# Reshaping an antibody against a PIN-like protein

The surface this antibody covers runs along a glutamate-rich helix, across an adjoining loop and out to a short strand, with hydrophobic side chains set among the charges. It belongs to a DUF5615 family PIN-like protein from Bacteroidota. The structures and the shifts in binding described here are all computed, and none has been confirmed by measurement.

The target sequence: MKFLANENFPLKSFRILQDKGYDIKHIGLELPSVTDEEVMAFAIEEGRAIITFDSDYGELVYKHGYKPPGVIYLRWK

The starting Fv, with its heavy (HC) and light (LC) variable domains: VH: QVQLQQSGPELVKPGASVKMSCKASGYTFTDDDIGWVKQRTGQGLEWIGEIKPENGNTYYNEKFKDKATLTADKSSNTAYMQLSSLTSEDSAVYFCARLNKGLRFALDYWGQGTTVTVSS VL: DIELTQSPASLSASVGETVTITCRASGNIFSFLAWYQQKQGKSPQLLVYKASNLADGVPSRFSGSGSGTQYSLKINSLQPEDFGSYYCQHTIGSRARTFGGGTKLEIK

Backbone model:
């Protein structure tokens, strides 16, 4: 499964996942000053599930009618 | 000023390989990516693929994945494309261009093109 | 992969006229569309990025518009130096950044 970390996803957490061998990109590294629409467009085009620590992000995605491959909410202990 | 200087024209035999270069100057080479575009005489533009000079990652148009190999050398600010198993269909002008992330991946600066002629 | 259908394939117009070139995408490209001008024997040059933003140094008589699957490039008050070919390109994602088939603009 391919992943896209949202713009506020911590870079340290992103590098940990990348080092573990996940196919993951960070939208903040791919596109400067991204909008929510641009995150959705990137995720849809590249077939990436959005991964985020922001618990409200999934509702925001579906409220605008975009349909990315998925939204995955993470929590770190 | 941003410049992409490409290597000179190539006349090659069918079945051979050719490697062309694209030297970047006027910007930080690792800040943006390099895309490659094919244009046959009298025809439109075809996307070949791209390389991220920062880490060497490549992404190819499926049509070219077994034809083209993209590399980059950060120490010389140079991107390369190798074409293998050449046929007459590979005779074209090949452009490199800067894939500008801030312009949402538009190709804002182009090299002058490298003409490849596969002998008939 | 998303295909871009560009129309017309060729166009003749007089200096001072306004022309419009269209680019239709087979799926939503979210305004990730660029326009390029190519003069005979030269490299392409960027005109418009993200559907409607003019690149630095491009005359204001050029404008891009559109969203979703329908995009246009408009050239107001056509000048002799505008002769050449025009290409659209969808630019989102790294799988394929496909070009339209091109429009050859000839000045009468």

Numbering is sequential along each chain, and residues without HC or LC belong to the target. Each round makes its swaps in the incumbent, the best design so far, and is judged against it.

## The CDRs around Glu30, Lys25 and Glu45

HC Lys101, in CDR3, only grazes the target loop from Leu29 to Pro32. With leucine in its place, how does affinity compare with the incumbent's? It is predicted to fall short. The variant finds no reliable docking position. Such light contacts explain little, though a positive charge may be useful near Glu30.

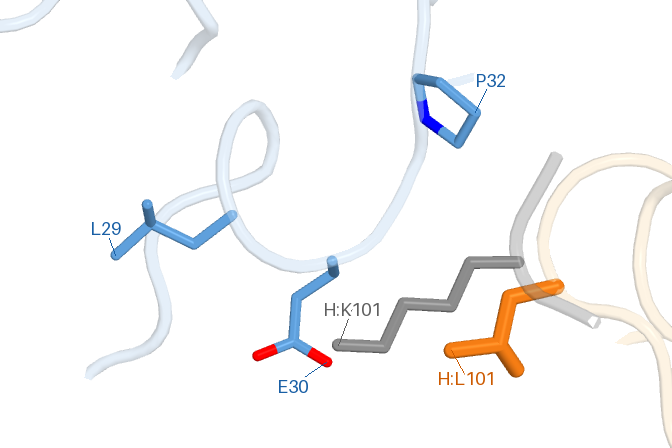
Leucine in place of HC Lys101 near Leu29, Glu30 and Pro32, with the old side chain gray, the new one orange and target residues blue. The close-ups each come from a single predicted structure, whose polar contacts are dashed; a bond that most other predictions lack is treated as absent in the text.

HC Tyr59 rests on Lys25, HC Lys101 skims the Glu30 loop, and LC Ile92 sits against Ala41, Phe42 and Glu45. Which way, if any, does binding move with leucine, arginine and valine in their respective places? Downward, by prediction. The modelled complex becomes uncertain. Smaller side chains may cover Lys25 and Phe42 less well, but the three swaps cannot be judged separately.

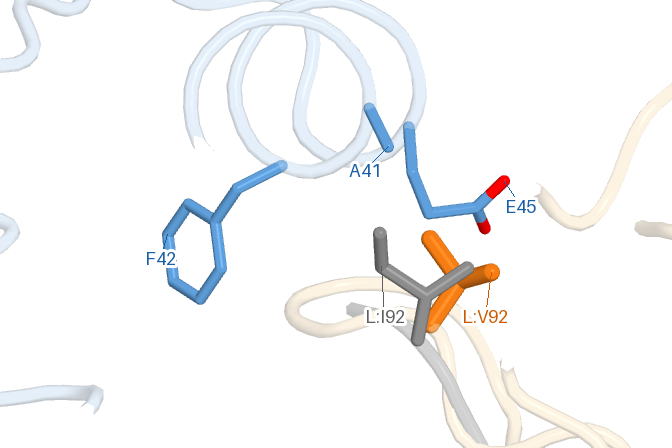
Valine in place of LC Ile92, beside Ala41, Phe42 and Glu45.

HC Lys52 forms a salt bridge with Glu30, HC Gly102 brushes Pro32, and LC Arg95 hydrogen-bonds to the backbone of Glu45. Is a variant with methionine, asparagine and lysine, respectively, an upgrade? No, a predicted downgrade. No dependable arrangement emerges. Methionine cannot keep the salt bridge, which is one possible cause among the three changes.

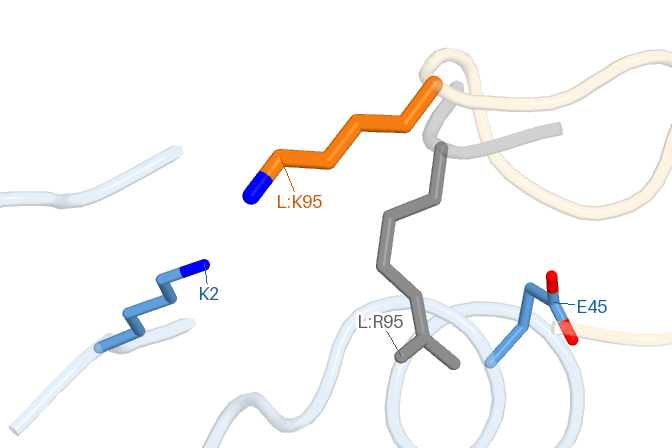
Lysine in place of LC Arg95, with Lys2 and Glu45.

## LC CDR3 against the acidic helix

LC Gly93 lies at the helix's end, in faint contact with Glu45 and Glu46. With serine in its place, does binding go up, go down or stay flat? Down, in the model. The antibody's placement becomes doubtful, and glycine's sparse contacts do not reveal why.

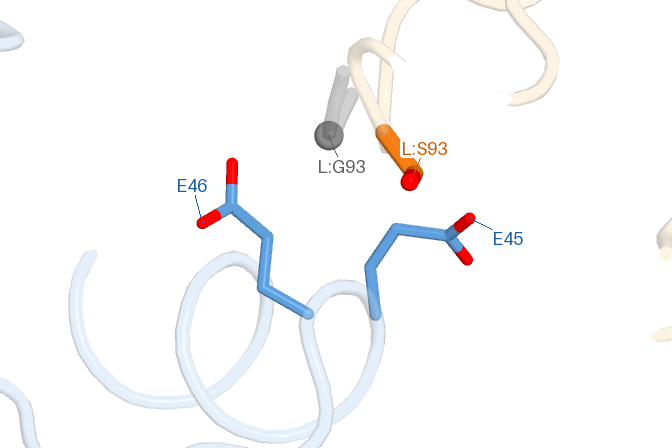
Serine in place of LC Gly93, near Glu45 and Glu46.

This round puts phenylalanine in place of HC Tyr59, which leans on Lys25, methionine in place of LC Ile92 on the Phe42 patch, and proline in place of LC Gly93 beside Glu45 and Glu46. Tighter or looser? Looser, the prediction says. There is no trustworthy structure to inspect. Proline may constrain the loop awkwardly, although either companion swap could be responsible.

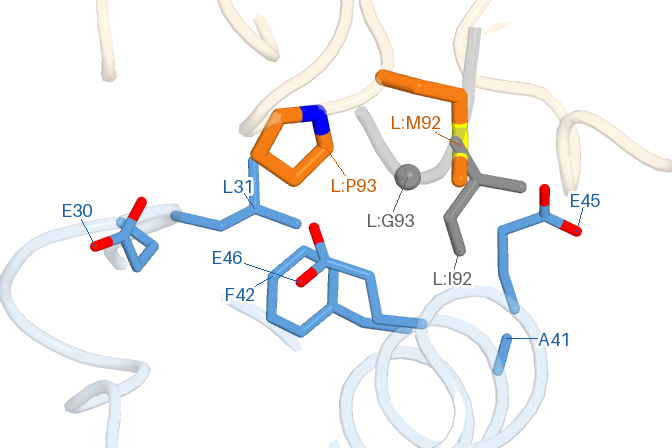
Methionine in place of LC Ile92 and proline in place of LC Gly93, with Ala41, Phe42, Glu45 and Glu46.

How does tyrosine in place of LC Ile92, the side chain lying on Ala41, Phe42 and Glu45, compare with the incumbent? Its computed affinity is lower. The model cannot settle how the partners meet. A long, rigid aromatic side chain is plausibly too bulky for this spot on the helix.

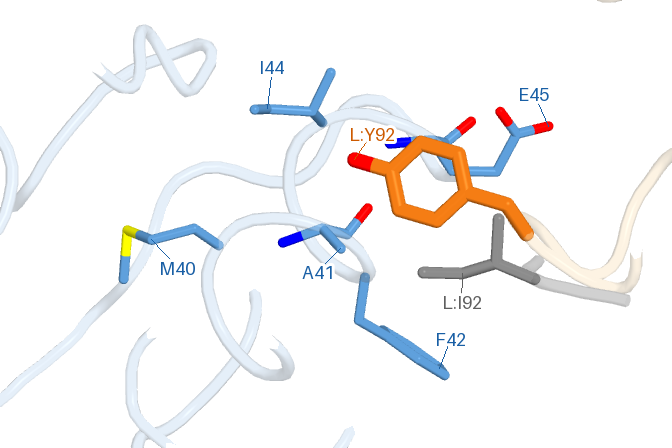
Tyrosine in place of LC Ile92, with Ala41, Phe42, Ile44 and Glu45.

Now glutamate replaces HC Lys52, the partner of Glu30; lysine replaces LC Ile92 on the Phe42 patch; and proline replaces LC Ser94, whose backbone hydrogen-bonds to Glu46. In what direction does binding move? The expected direction is downward. Docking is again unresolved, and each swap is suspect: glutamate could repel Glu30, lysine brings charge to a hydrophobic patch, and proline has no backbone NH to donate.

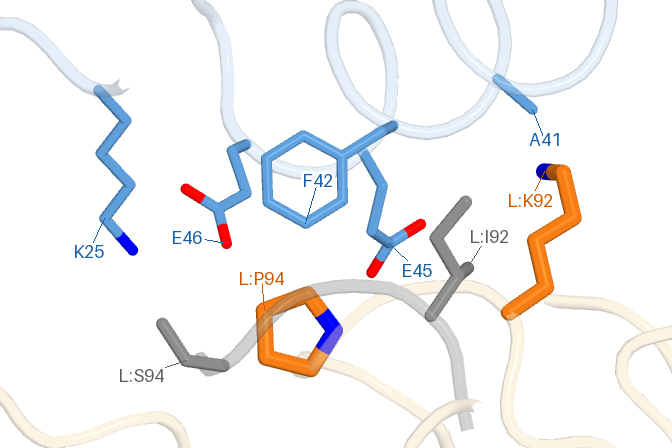
Lysine in place of LC Ile92 and proline in place of LC Ser94, with Lys25, Phe42, Glu45 and Glu46.

LC Ser94 reaches Glu46 through its backbone. Is tryptophan in its place an upgrade? No, it is modelled as a downgrade. The variant has no well-defined fit. Tryptophan could in principle keep a backbone bond, so its bulk may be disturbing the loop's close approach to the helix.

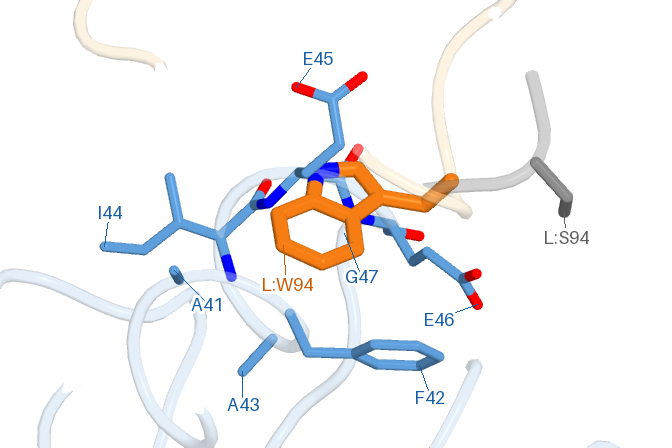
Tryptophan in place of LC Ser94, beside the target stretch from Ala41 to Gly47.

Up, down or flat for leucine in place of LC Ile92, against Ala41, Phe42 and Glu45? Up, by a large predicted margin, and this variant becomes the incumbent. Leucine touches the same residues, so new partners cannot explain the gain. It has isoleucine's size but branches one carbon farther from the backbone, which may let it nestle more comfortably against the helix.

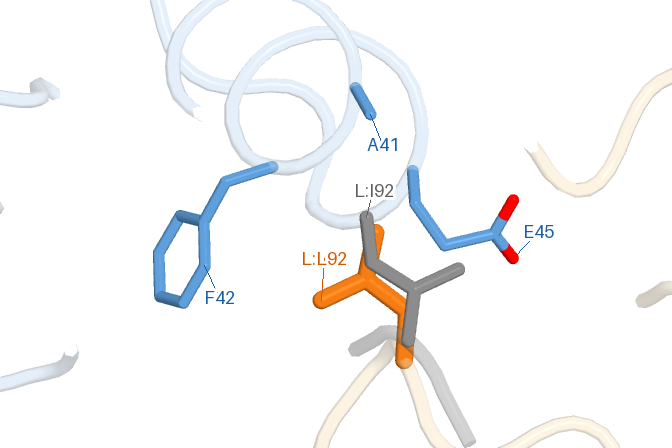
Leucine in place of LC Ile92, with Ala41, Phe42 and Glu45.

## Around Leu31 and Phe42

HC Phe105 lays its ring against Glu30, Leu31 and Phe42. Does tyrosine in its place make a tighter or a looser binder? Tighter, as computed, and the swap is carried forward. The ring keeps its packing, and the residue now hydrogen-bonds to both the side chain and the backbone of Glu30. The added hydroxyl probably pays off because polar partners lie right at the edge of the hydrophobic patch.

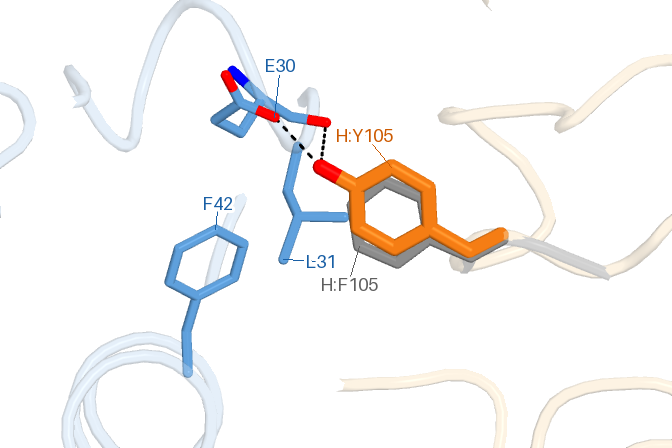
Tyrosine in place of HC Phe105, with Glu30, Leu31 and Phe42.

HC Arg104 lies on Leu31, hydrogen-bonds to the backbone of Pro32 and Ser33, and forms a salt bridge with Glu38. LC Phe30 covers Ala41, Ile44 and Tyr66, while LC Phe32 meets Leu31, Glu38 and Ala41. How does a variant with glutamate, isoleucine and glutamine, respectively, compare? It falls far short in predicted affinity. No credible complex results. Facing Glu38 with an acid while removing both rings probably costs attraction and packing together, in unknown shares.

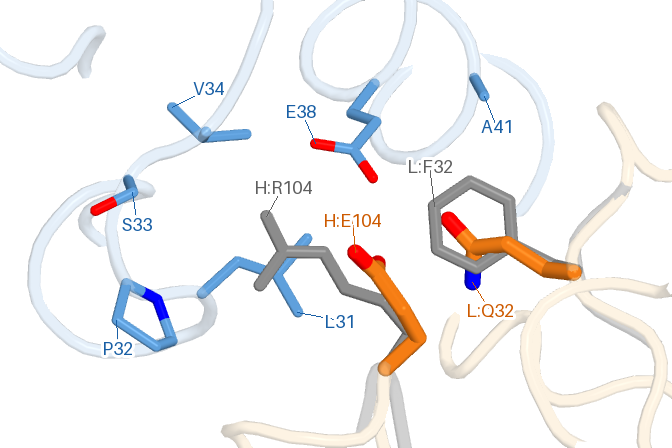
Glutamate in place of HC Arg104 and glutamine in place of LC Phe32, with Leu31, Pro32, Ser33, Glu38 and Ala41.

Where does binding go with aspartate in place of LC Leu92, which contacts Ala41, Phe42 and Glu45? Sharply downward, according to the model. The antibody loses any clear placement. Aspartate resembles leucine in outline, but it likely gives up the hydrophobic contact while pushing negative charge toward Glu45.

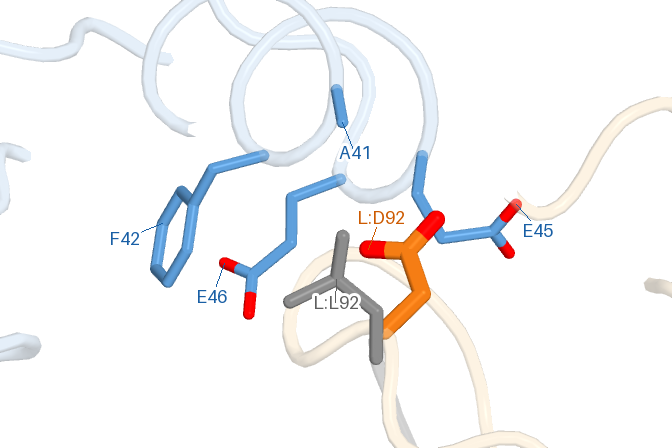
Aspartate in place of LC Leu92, with Ala41, Phe42, Glu45 and Glu46.

## HC CDR2 and the helix bearing Gln18

HC Asn57 just reaches Gln18. Is aspartate in its place an upgrade? No, more of a sidegrade in predicted binding, so the incumbent stays. The aspartate makes no lasting contact with the target, suggesting that little is at stake here.

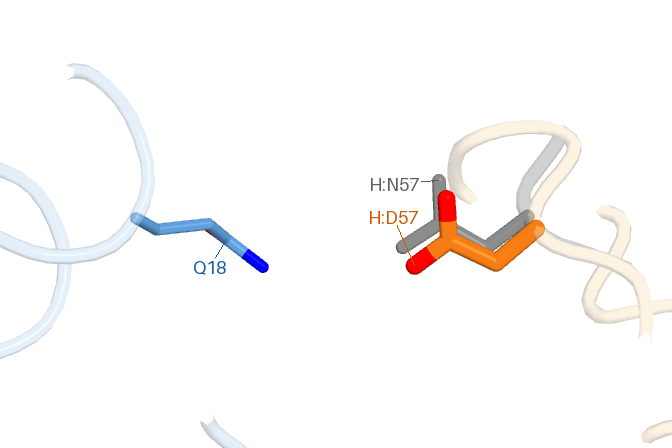
Aspartate in place of HC Asn57, near Gln18.

What about glutamine in place of HC Asn57, at that same glancing contact with Gln18: up, down or flat? Flat, by computation, and the swap is not kept. The longer amide still only brushes Gln18, so extra reach alone seems to add little.

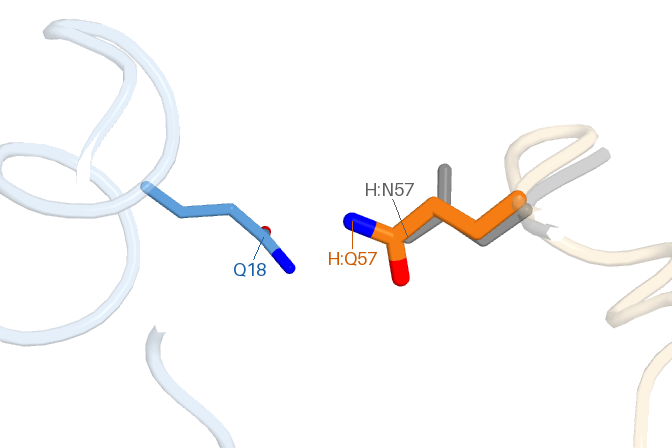
Glutamine in place of HC Asn57, near Gln18.

Here arginine replaces HC Asn55 and aspartate replaces HC Asn57, both at the fringe of Gln18, while asparagine replaces LC Gly93, lightly touching Glu45 and Glu46. Tighter or looser? Tighter in the prediction, and all three swaps enter the incumbent.

HC Arg55 lies along Gln18, hydrogen-bonds to it and forms a salt bridge with Asp19, despite the like charge of Arg15 nearby. HC Asp57 now bonds to Gln18 too. LC Asn93 bonds to the backbone of Glu45 and rests against Glu46. Elsewhere, LC Arg95 pairs with Asp23, and LC Phe30 gains contact with Glu45 as LC His90 loses it. Since the aspartate made little difference alone, the gain probably involves one or both of the other swaps, but neither is tested by itself.

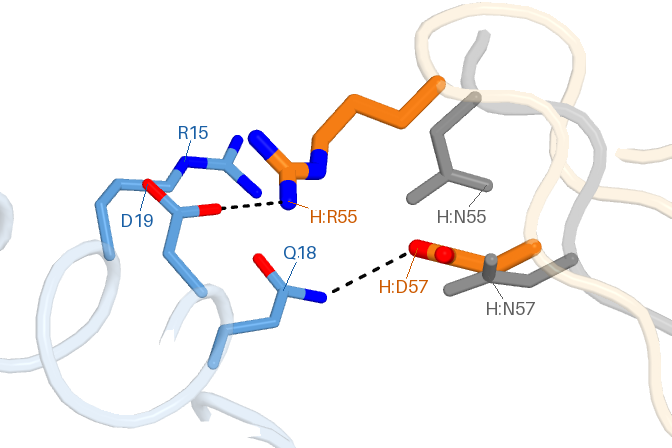
Arginine in place of HC Asn55 and aspartate in place of HC Asn57, with Arg15, Gln18 and Asp19.

## The helix face from Glu38 to Glu45

LC Leu92 occupies the patch formed by Ala41, Phe42 and Glu45. How does arginine in its place compare with the incumbent? Predicted affinity falls far below it. The model offers no convincing way to dock. A positive charge might seem to suit Glu45, but this position apparently calls for compact, nonpolar packing.

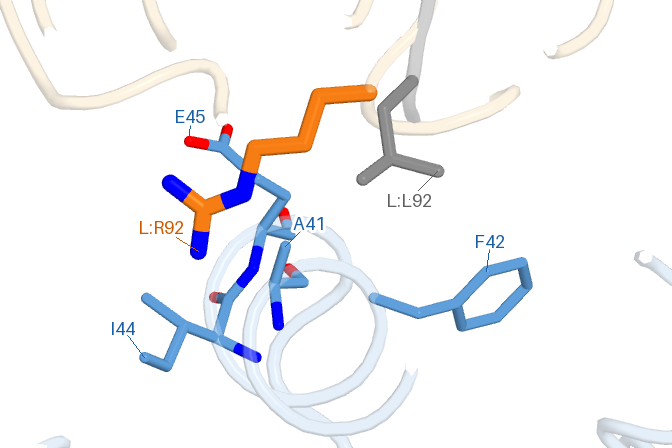
Arginine in place of LC Leu92, with Ala41, Phe42, Ile44 and Glu45.

HC Arg104 pairs with Glu38, bonds to the backbone of Pro32 and Ser33, and presses on Leu31. Which way does leucine in its place move binding? Downward, by prediction, so the incumbent stands. Leucine only skims Leu31 and Val34, with the salt bridge and hydrogen bonds gone. LC Phe30 also loses Ile44, and LC Arg95 comes near the like-charged Arg48. Arginine's charged, hydrogen-bonding tip seems to do work that a hydrophobic side chain cannot.

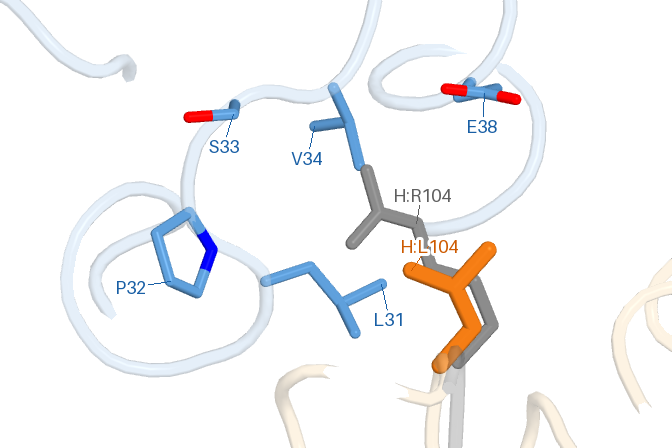
Leucine in place of HC Arg104, with Leu31, Pro32, Ser33, Val34 and Glu38.

## What this surface wants

The best design overall carries HC Arg55, Asp57 and Tyr105 with LC Leu92 and Asn93. It is predicted to bind far better than the start, through a confidently modelled interface.

Its sequences: VH: QVQLQQSGPELVKPGASVKMSCKASGYTFTDDDIGWVKQRTGQGLEWIGEIKPERGDTYYNEKFKDKATLTADKSSNTAYMQLSSLTSEDSAVYFCARLNKGLRYALDYWGQGTTVTVSS VL: DIELTQSPASLSASVGETVTITCRASGNIFSFLAWYQQKQGKSPQLLVYKASNLADGVPSRFSGSGSGTQYSLKINSLQPEDFGSYYCQHTLNSRARTFGGGTKLEIK

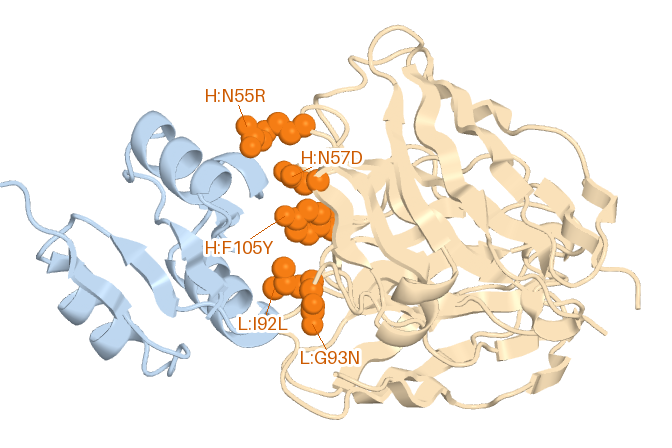
The final complex, with the target pale blue, the binder pale orange and side chains that differ from the start as orange spheres.

At the hydrophobic center, the predictions favor leucine at LC 92, against Ala41 and Phe42, and tyrosine at HC 105, where a ring covers Leu31 and Phe42 and a hydroxyl can reach Glu30. LC Phe30 and Phe32 extend that cover, although neither is varied alone.

Around this center, the modelled interface sets positive side chains against the target's acids: HC Arg104 and LC Lys50 at Glu38, HC Lys52 at Glu30, and LC Arg95 at Asp23. Of these, only HC Arg104 is probed on its own. At the rim, the predictions favor HC Arg55, HC Asp57 and LC Asn93 as a polar set, while HC 57 by itself tolerates asparagine, aspartate or glutamine.

They argue against either charge or a bulky ring at LC 92, tryptophan at LC 94, serine at LC 93, and leucine in place of HC Lys101 or HC Arg104. The computed preference is for closely fitted nonpolar contact in the middle, with charges and hydrogen bonds placed where the target has partners for them.